The target is an archaeal HTH AsnC-type domain-containing protein: MFNSRIADSATPGDCMLDETDRRILSVLQRDARTSMRKISEEVGVSLGTVSNRVRKLEGTGVIRGYTVLLDPEKIGWDLNVVIGLRIQKGRLIEIQEKIAKDPRVYGVYDVTGDFDSMVVARARDRSDLDDLSKNVMSVDGVERSVTHLVLNTVKESPTTLPDE

The starting design is a 65-residue minibinder: MDEELERFLDLFGLSEDDFEYYEEDGDRYLFFEFYDKKENRLYIFRFRLDKDENLISATIENRVI

Co-folded model of the target and the binder:
Amino acid sequence: MFNSRIADSATPGDCMLDETDRRILSVLQRDARTSMRKISEEVGVSLGTVSNRVRKLEGTGVIRGYTVLLDPEKIGWDLNVVIGLRIQKGRLIEIQEKIAKDPRVYGVYDVTGDFDSMVVARARDRSDLDDLSKNVMSVDGVERSVTHLVLNTVKESPTTLPDE
Amino acid sequence: MDEELERFLDLFGLSEDDFEYYEEDGDRYLFFEFYDKKENRLYIFRFRLDKDENLISATIENRVI
Repeated sequence: MFNSRIADSATPGDCMLDETDRRILSVLQRDARTSMRKISEEVGVSLGTVSNRVRKLEGTGVIRGYTVLLDPEKIGWDLNVVIGLRIQKGRLIEIQEKIAKDPRVYGVYDVTGDFDSMVVARARDRSDLDDLSKNVMSVDGVERSVTHLVLNTVKESPTTLPDE
Repeated sequence: MDEELERFLDLFGLSEDDFEYYEEDGDRYLFFEFYDKKENRLYIFRFRLDKDENLISATIENRVI
């Protein structure tokens, strides 16, 4: 049984997640404030190993950073919208990048189908929604938009490890 | 009146009287058009209520004409 050169280049190392990496990430995704010592105890490896693996995961960009999860409604985002956009031919990248700069926008997706882009955004109140419309739904270069007012958020969660 | 429908109507300064409506399979569909001459844009508000009068869809379409 011979490994291919592709399989050999894909062995656990600088770019691949091994089982120890996955166990460390699993602990952190449940509670990122878990101490290195507690991770060491739960995963069953030395403190030095945990520290080195976390540093590698940060350095390679597997862990992009740490932040808090906020409840949008409790911090004043009264409206949540999902917006489909039809954008003028030849201006897709330009308009998407402009829209992505708005801090109320938390997702901009280049999609297939009847829309060119799907945008997810929040607004504080009516005045804020009117301003968002000028910067997203009615910005120069957007020929058509359909805004879905979100009635209920059933699930909205951070990225997690995929099952193997 | 459904609380979310009332909230959206208040938010946009609209009343139920501004809307045309029809019923299909027990659902009520509310429809209101607004044409902005200055920007040459058509705005279309659509709300859908189920047979228990709960709001189940709310959309705003905006397009250049």

The site is an exposed target strand, Glu143 to Leu149, which pairs with the binder's fourth strand through backbone hydrogen bonds. Beside it, the binder's helix covers a patch formed by the target's Leu79, Arg126, Leu129, Leu149 and Leu151. Throughout, residues numbered up to 65 are the binder's, and higher numbers are the target's.

All structures and outcomes here are computed, not measured. Each round edits the template, the best design so far.

Round 1: What happens with Phe12 to Tyr, Gly13 to Tyr and Arg41 to Gln? Phe12 rests on Leu129, Gly13 grazes Arg126, and Arg41 touches Ser138 and hydrogen-bonds to Val142's backbone.

Prediction: The edits are expected to hurt badly, leaving no reliable binding pose. Burying a hydroxyl against leucine may contribute.

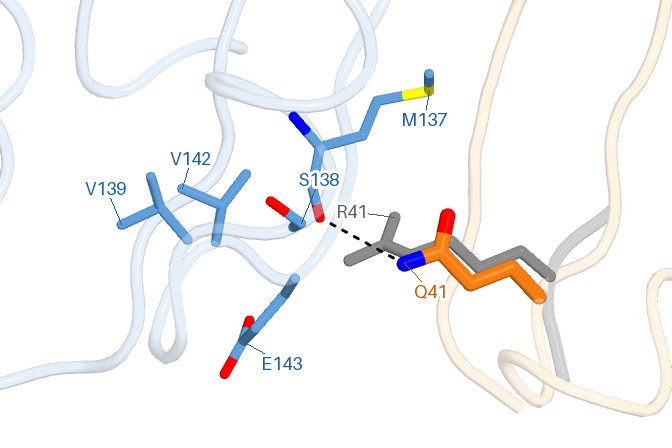
Arg41 to Gln near Ser138 and Val142, with the old side chain gray, the new one orange and target residues blue. Only one of the repeated predictions is pictured each time, with dashes for its possible hydrogen bonds; a bond that most other predictions lack is treated as absent in the text.

Round 2: What about Leu11 to Tyr, Gly13 to Asp and Ile60 to His? Leu11 nestles against Leu79 and Arg126, Gly13 skims Arg126, and Ile60 pairs with Thr147.

Prediction: This variant ranks far lower, and its placement is uncertain. Polar rings may fit poorly where aliphatic side chains sat.

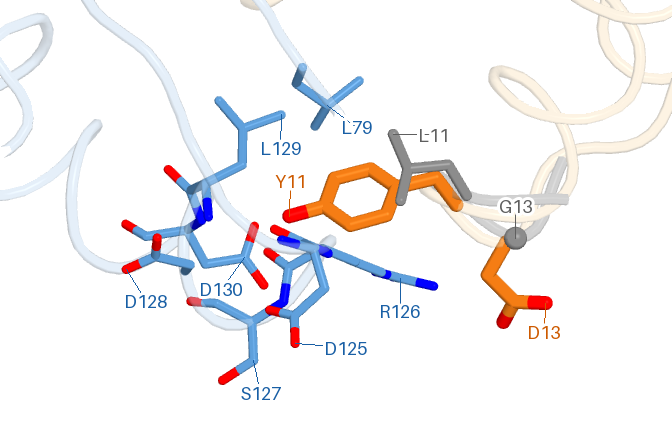
Leu11 to Tyr and Gly13 to Asp, overlaid on the template's pose near Leu79 and Arg126.

Round 3: How do Ser57 to Gly and Ala58 to Val fare? Ser57 brushes Leu151, while Ala58 pairs with and leans on Leu149.

Prediction: They are predicted to be harmless, with no gain, so the template stays. Both positions keep their contacts, suggesting room for valine. Elsewhere, Arg7 bonds to Asp78's backbone and Phe12 reaches Leu149.

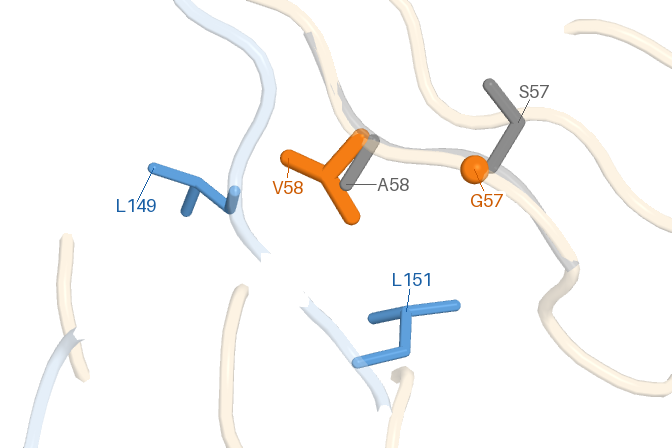
Ala58 to Val and Ser57 to Gly beside Leu149 and Leu151.

Round 4: What follows from Phe12 to Met and Asn62 to Asp? Phe12 touches Leu129; Asn62 pairs with Ser145 and hydrogen-bonds to Ser138.

Prediction: The pair is predicted to destabilize the complex greatly, and no clear pose emerges. Losing the ring or putting a charge beside Ser138 could be responsible.

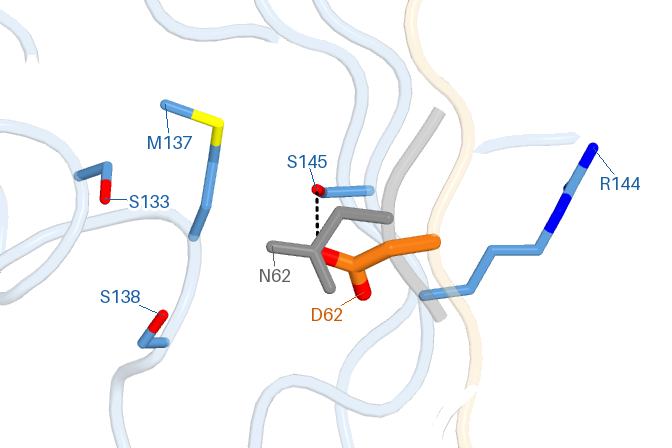
Asn62 to Asp near Ser138 and Ser145.

Round 5: What of Leu55 to Gln, Ala58 to Arg, Glu61 to Phe and Val64 to Ala? The originals touch Leu151, Leu149, Val146 and Glu143 respectively, and Glu61 forms a salt bridge with Arg144.

Prediction: A much weaker binder is expected. It has no dependable pose, perhaps because the bridge is removed and polar groups face leucines.

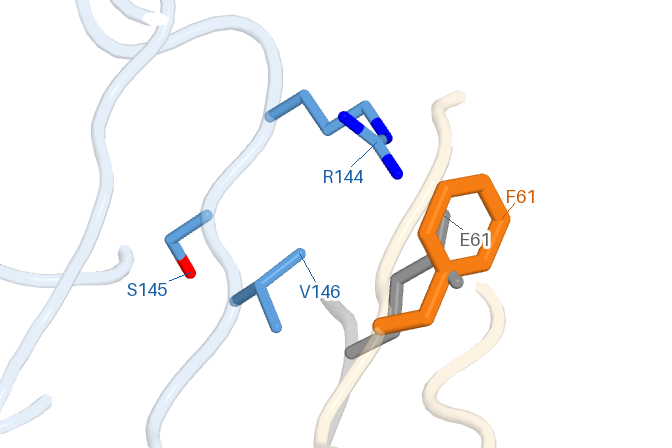
Glu61 to Phe, overlaid on the template's pose by Arg144 and Val146.

Round 6: How about Phe8 to Ala, Leu55 to Phe, Ile60 to Val and Glu61 to Met? Phe8 covers Leu149 and Leu151, Leu55 meets Leu151, Ile60 pairs with Thr147, and Glu61 bridges to Arg144.

Prediction: The set ranks far lower and cannot be placed reliably. Likely costs include the missing Phe8 ring and Glu61 charge.

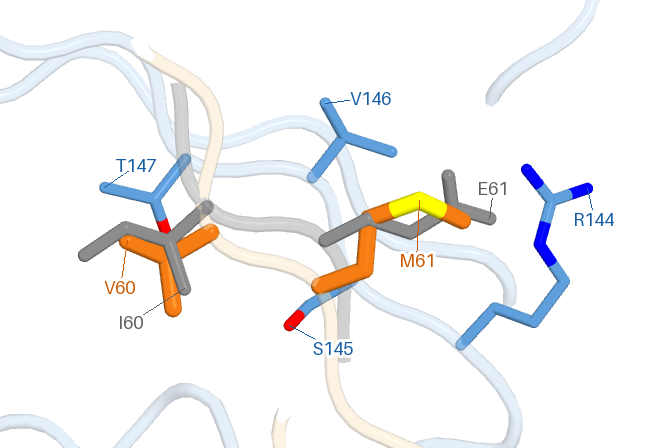
Ile60 to Val and Glu61 to Met along Arg144 to Thr147.

Round 7: What comes of Asp10 to Asn, Leu11 to Ile, Phe12 to Ile and Arg41 to Gln? Asp10 grazes Arg126, Leu11 contacts Leu79 and Arg126, Phe12 meets Leu129, and Arg41 reaches Ser138 and Val142.

Prediction: These edits are expected to hurt. Asn10 and Ile11 lose Arg126, Ile12 only skims the patch, and Gln41 drops the Val142 bond. Branching near the backbone may spoil the helix's fit, despite new contacts from Arg7 and Asn62.

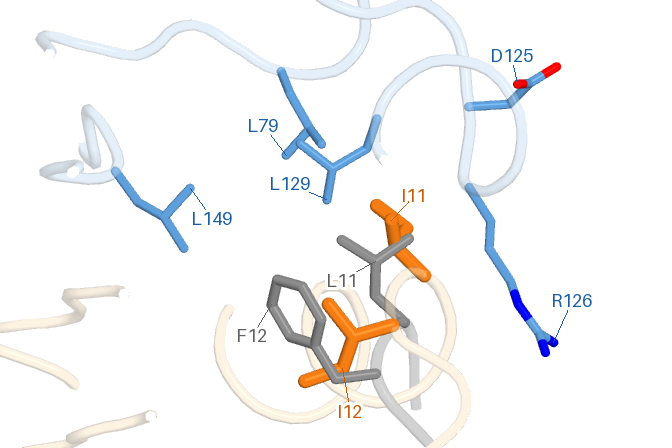
Leu11 to Ile and Phe12 to Ile facing Leu79, Arg126 and Leu129.

Round 8: Where do Arg41 to Tyr, Ser57 to Glu, Glu61 to Asp and Val64 to Ala lead? Arg41 bonds to Val142, Ser57 brushes Leu151, Glu61 bridges to Arg144, and Val64 lies against Glu143.

Prediction: They are predicted to be very harmful, leaving the pose unresolved. Tyrosine may not reproduce arginine's bond, and aspartate may fall short of Arg144.

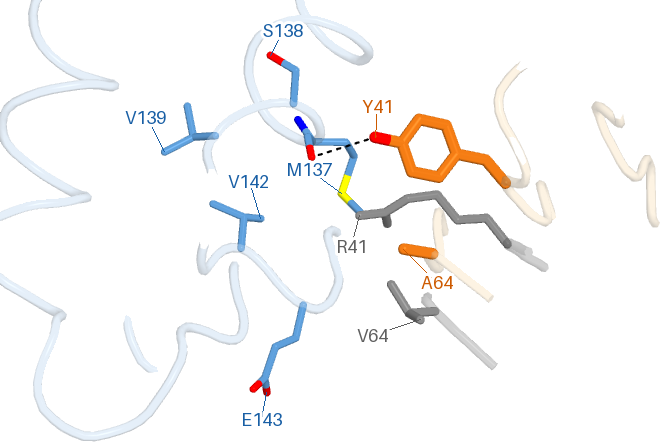
Arg41 to Tyr and Val64 to Ala around Ser138, Val142 and Glu143.

Round 9: What do Asp10 to Glu, Leu11 to Met, Thr59 to Arg and Arg63 to His do? Asp10 skims Arg126, Leu11 contacts Leu79 and Arg126, Thr59 touches His148, and Arg63 lies against the like-charged Arg144.

Prediction: The variant ranks lower. Met11 keeps leucine's contacts and Arg59 adds Val146, but Glu10 loses touch and Glu61's salt bridge disappears, which may outweigh any relief of repulsion.

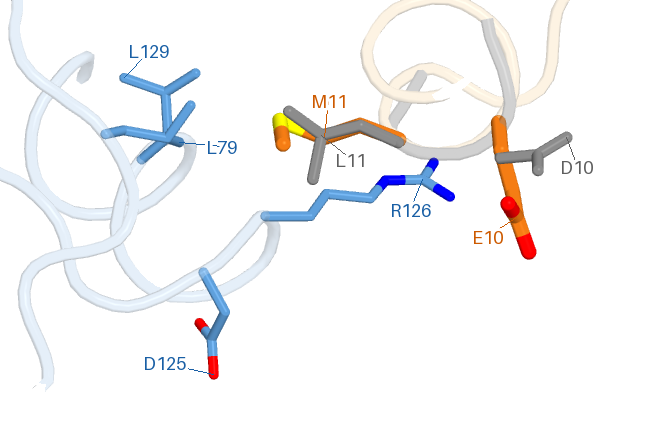
Leu11 to Met and Asp10 to Glu near Leu79 and Arg126.

Round 10: And Glu61 to Lys with Asn62 to Met? The original side chains interact with Arg144 and Ser138 respectively.

Prediction: This is expected to be a far weaker binder, with no trustworthy pose. Lysine probably turns attraction to Arg144 into repulsion, though methionine may share the blame.

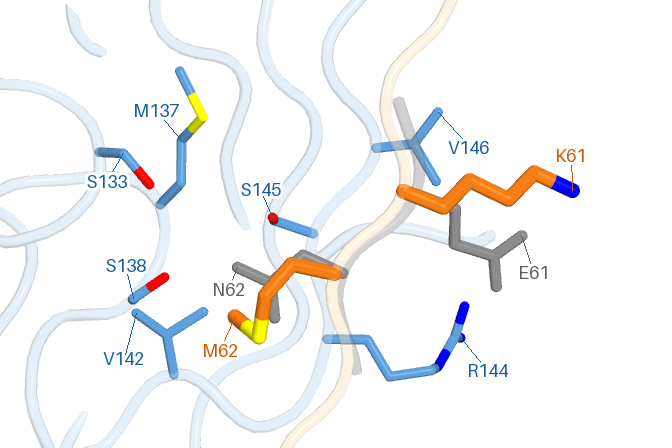
Glu61 to Lys and Asn62 to Met near Arg144 and Ser138.

Round 11: What happens with Phe31 to Ala, Glu53 to Gly and Val64 to Ile? Only Val64 steadily touches the target, at Glu143.

Prediction: The trio is expected to help and becomes the template. Ile64 keeps the backbone pairing but loses the packing against Glu143, and the other two remain out of contact. The contacts do not explain the gain.

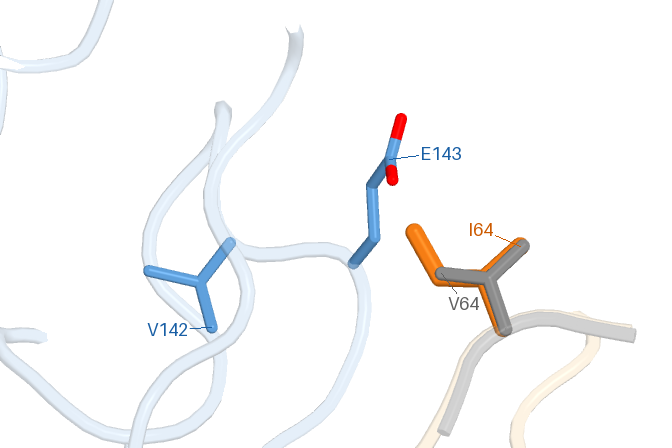
Val64 to Ile beside Val142 and Glu143.

Round 12: How do Glu4 to Gln, in the helix, and Asp50 to Asn, in a loop, fare? Neither original has a lasting target contact.

Prediction: They are predicted to stabilize the complex, and both carry forward. Gln4 rests on Leu151 and hydrogen-bonds to its backbone, while Asn50 stays clear. An amide can donate a hydrogen bond where a carboxylate cannot, a plausible benefit, although reduced negative charge could also matter.

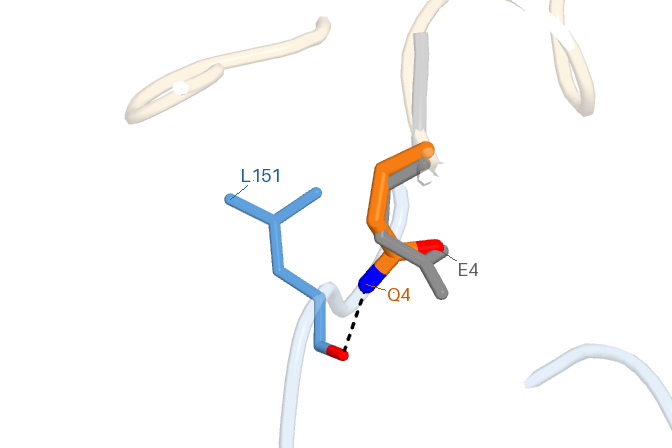
Glu4 to Gln next to Leu151.

Round 13: What about Leu14 to Phe, Arg41 to Ile and Asn62 to Asp? Leu14 sits in a loop without steady target contact; Arg41 and Asn62 both hydrogen-bond to Ser138.

Prediction: The design ranks far lower. Phe14 adds no contact, both Ser138 bonds vanish, and Ile64 unpairs from Glu143, suggesting that this end of the strand loosens.

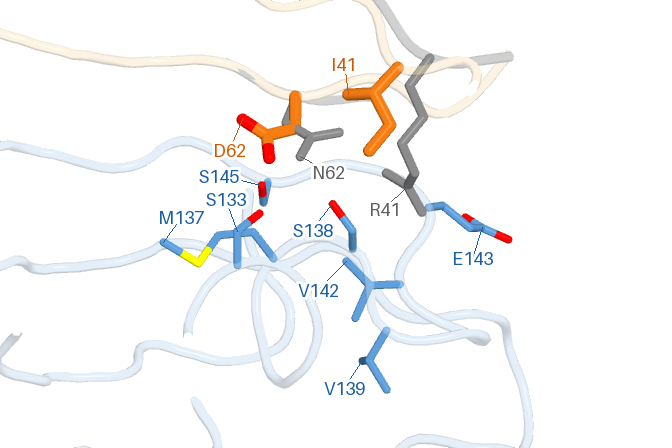
Asn62 to Asp and Arg41 to Ile around Ser138, Glu143 and Ser145.

Round 14: What follows from Glu6 to Lys and Ala58 to Val? Glu6 is on the helix, clear of the target, and Ala58 lies against Leu149.

Prediction: The ranking is essentially unchanged, so neither is adopted. Val58 keeps alanine's contacts and Lys6 makes none. Gln4's packing and Asn62's Ser138 bond lapse, apparently at little net cost.

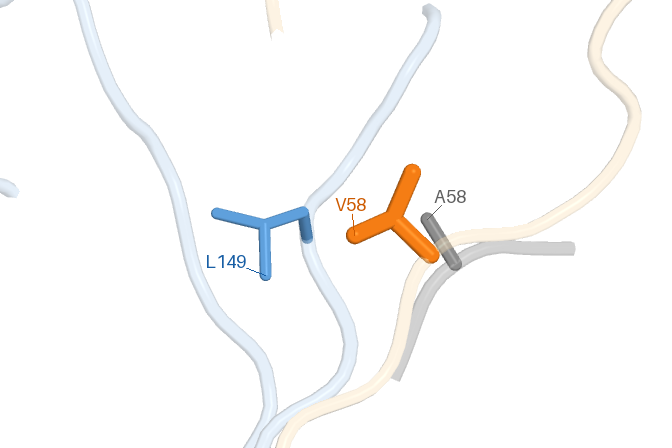
Ala58 to Val against Leu149.

Round 15: What of Arg7 to Lys and Phe12 to Gln? In this template, Arg7 bonds to Asp78's backbone and Phe12 sits among Arg126, Leu129 and Leu149.

Prediction: The pair is predicted to be very harmful, and no convincing pose remains. Glutamine probably suits the oily patch poorly, and lysine may miss Asp78.

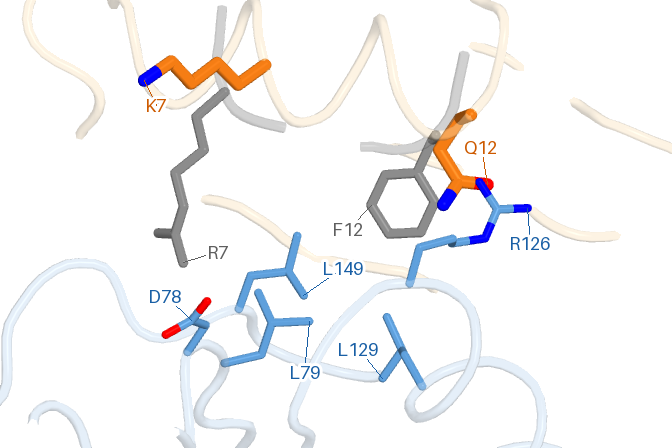
Phe12 to Gln and Arg7 to Lys, overlaid on the template's pose near Asp78, Leu129 and Leu149.

Round 16: How about Leu14 to Phe, Tyr29 to Val, Tyr43 to Leu and Ala58 to Val? Leu14 and Tyr29 lack steady target contacts, Tyr43 grazes Ser138 from the third strand, and Ala58 meets Leu149.

Prediction: A stronger binder is expected, and all four edits join the template. Only Val58 touches the target, still at Leu149. Ile64 now leans on Glu143, while Gln4's packing and both Ser138 hydrogen bonds go. The contacts offer no clear explanation; better packing within the binder is one possibility.

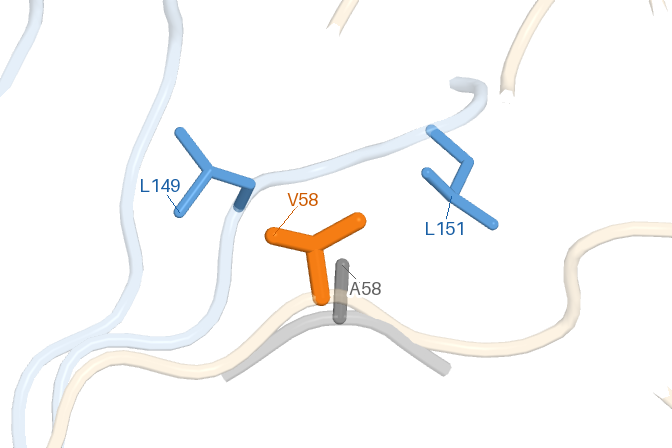
Ala58 to Val beside Leu149 and Leu151.

Round 17: What comes of Arg7 to Trp, Gly13 to Tyr, Ile60 to Asp and Arg63 to Lys? Arg7 bonds to Asp78, Gly13 skims Arg126, Ile60 pairs with Thr147 and touches Leu149, and Arg63 rests on Arg144.

Prediction: The edits are expected to hurt severely. Trp7 trades Asp78 for Leu79, Asp60 loses Leu149, and Arg41 lets go of Ser138 and Val142. A charge beside leucine may cost more than new packing elsewhere repays.

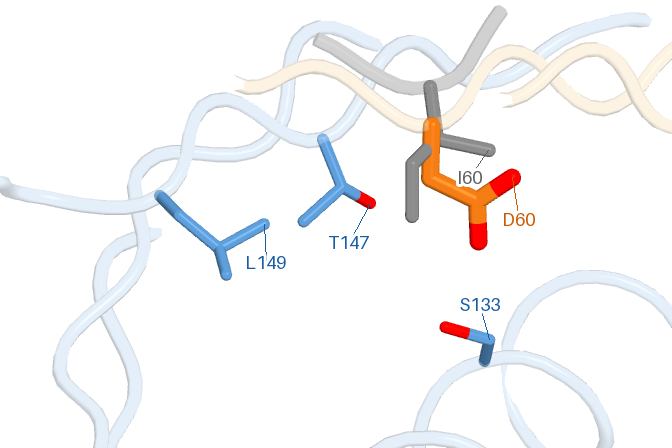
Ile60 to Asp near Thr147 and Leu149.

The best design comes from round 16, includes the edits from rounds 11 and 12, and ranks far higher than the start, with a confidently predicted interface: MDEQLERFLDLFGFSEDDFEYYEEDGDRVLAFEFYDKKENRLLIFRFRLNKDGNLISVTIENRII

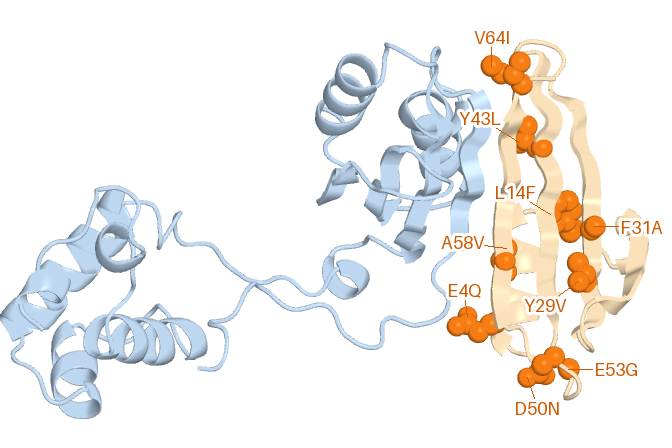
The final complex, with the target pale blue, the binder pale orange and side chains that differ from the start as orange spheres.

What does this target want? Because edits came in groups, single-position preferences are inferences. The predictions favor a binder strand paired along the target's Glu143 to Leu149, with alanine or valine at 58, isoleucine at 60, glutamate at 61 for Arg144, asparagine at 62, and valine or isoleucine at 64. They also favor hydrophobic Phe8, Leu11, Phe12 and Leu55 over the target's leucines, with Gln4, Arg7 and Arg41 hydrogen-bonding to the surrounding target backbone.

They disfavor designs that put polar groups on the leucine patch, remove its covering rings, break the Glu61 salt bridge, or replace Arg41 or Asn62. The predicted gains come from keeping that core, editing the paired strand conservatively, and varying positions at or beyond the interface's rim.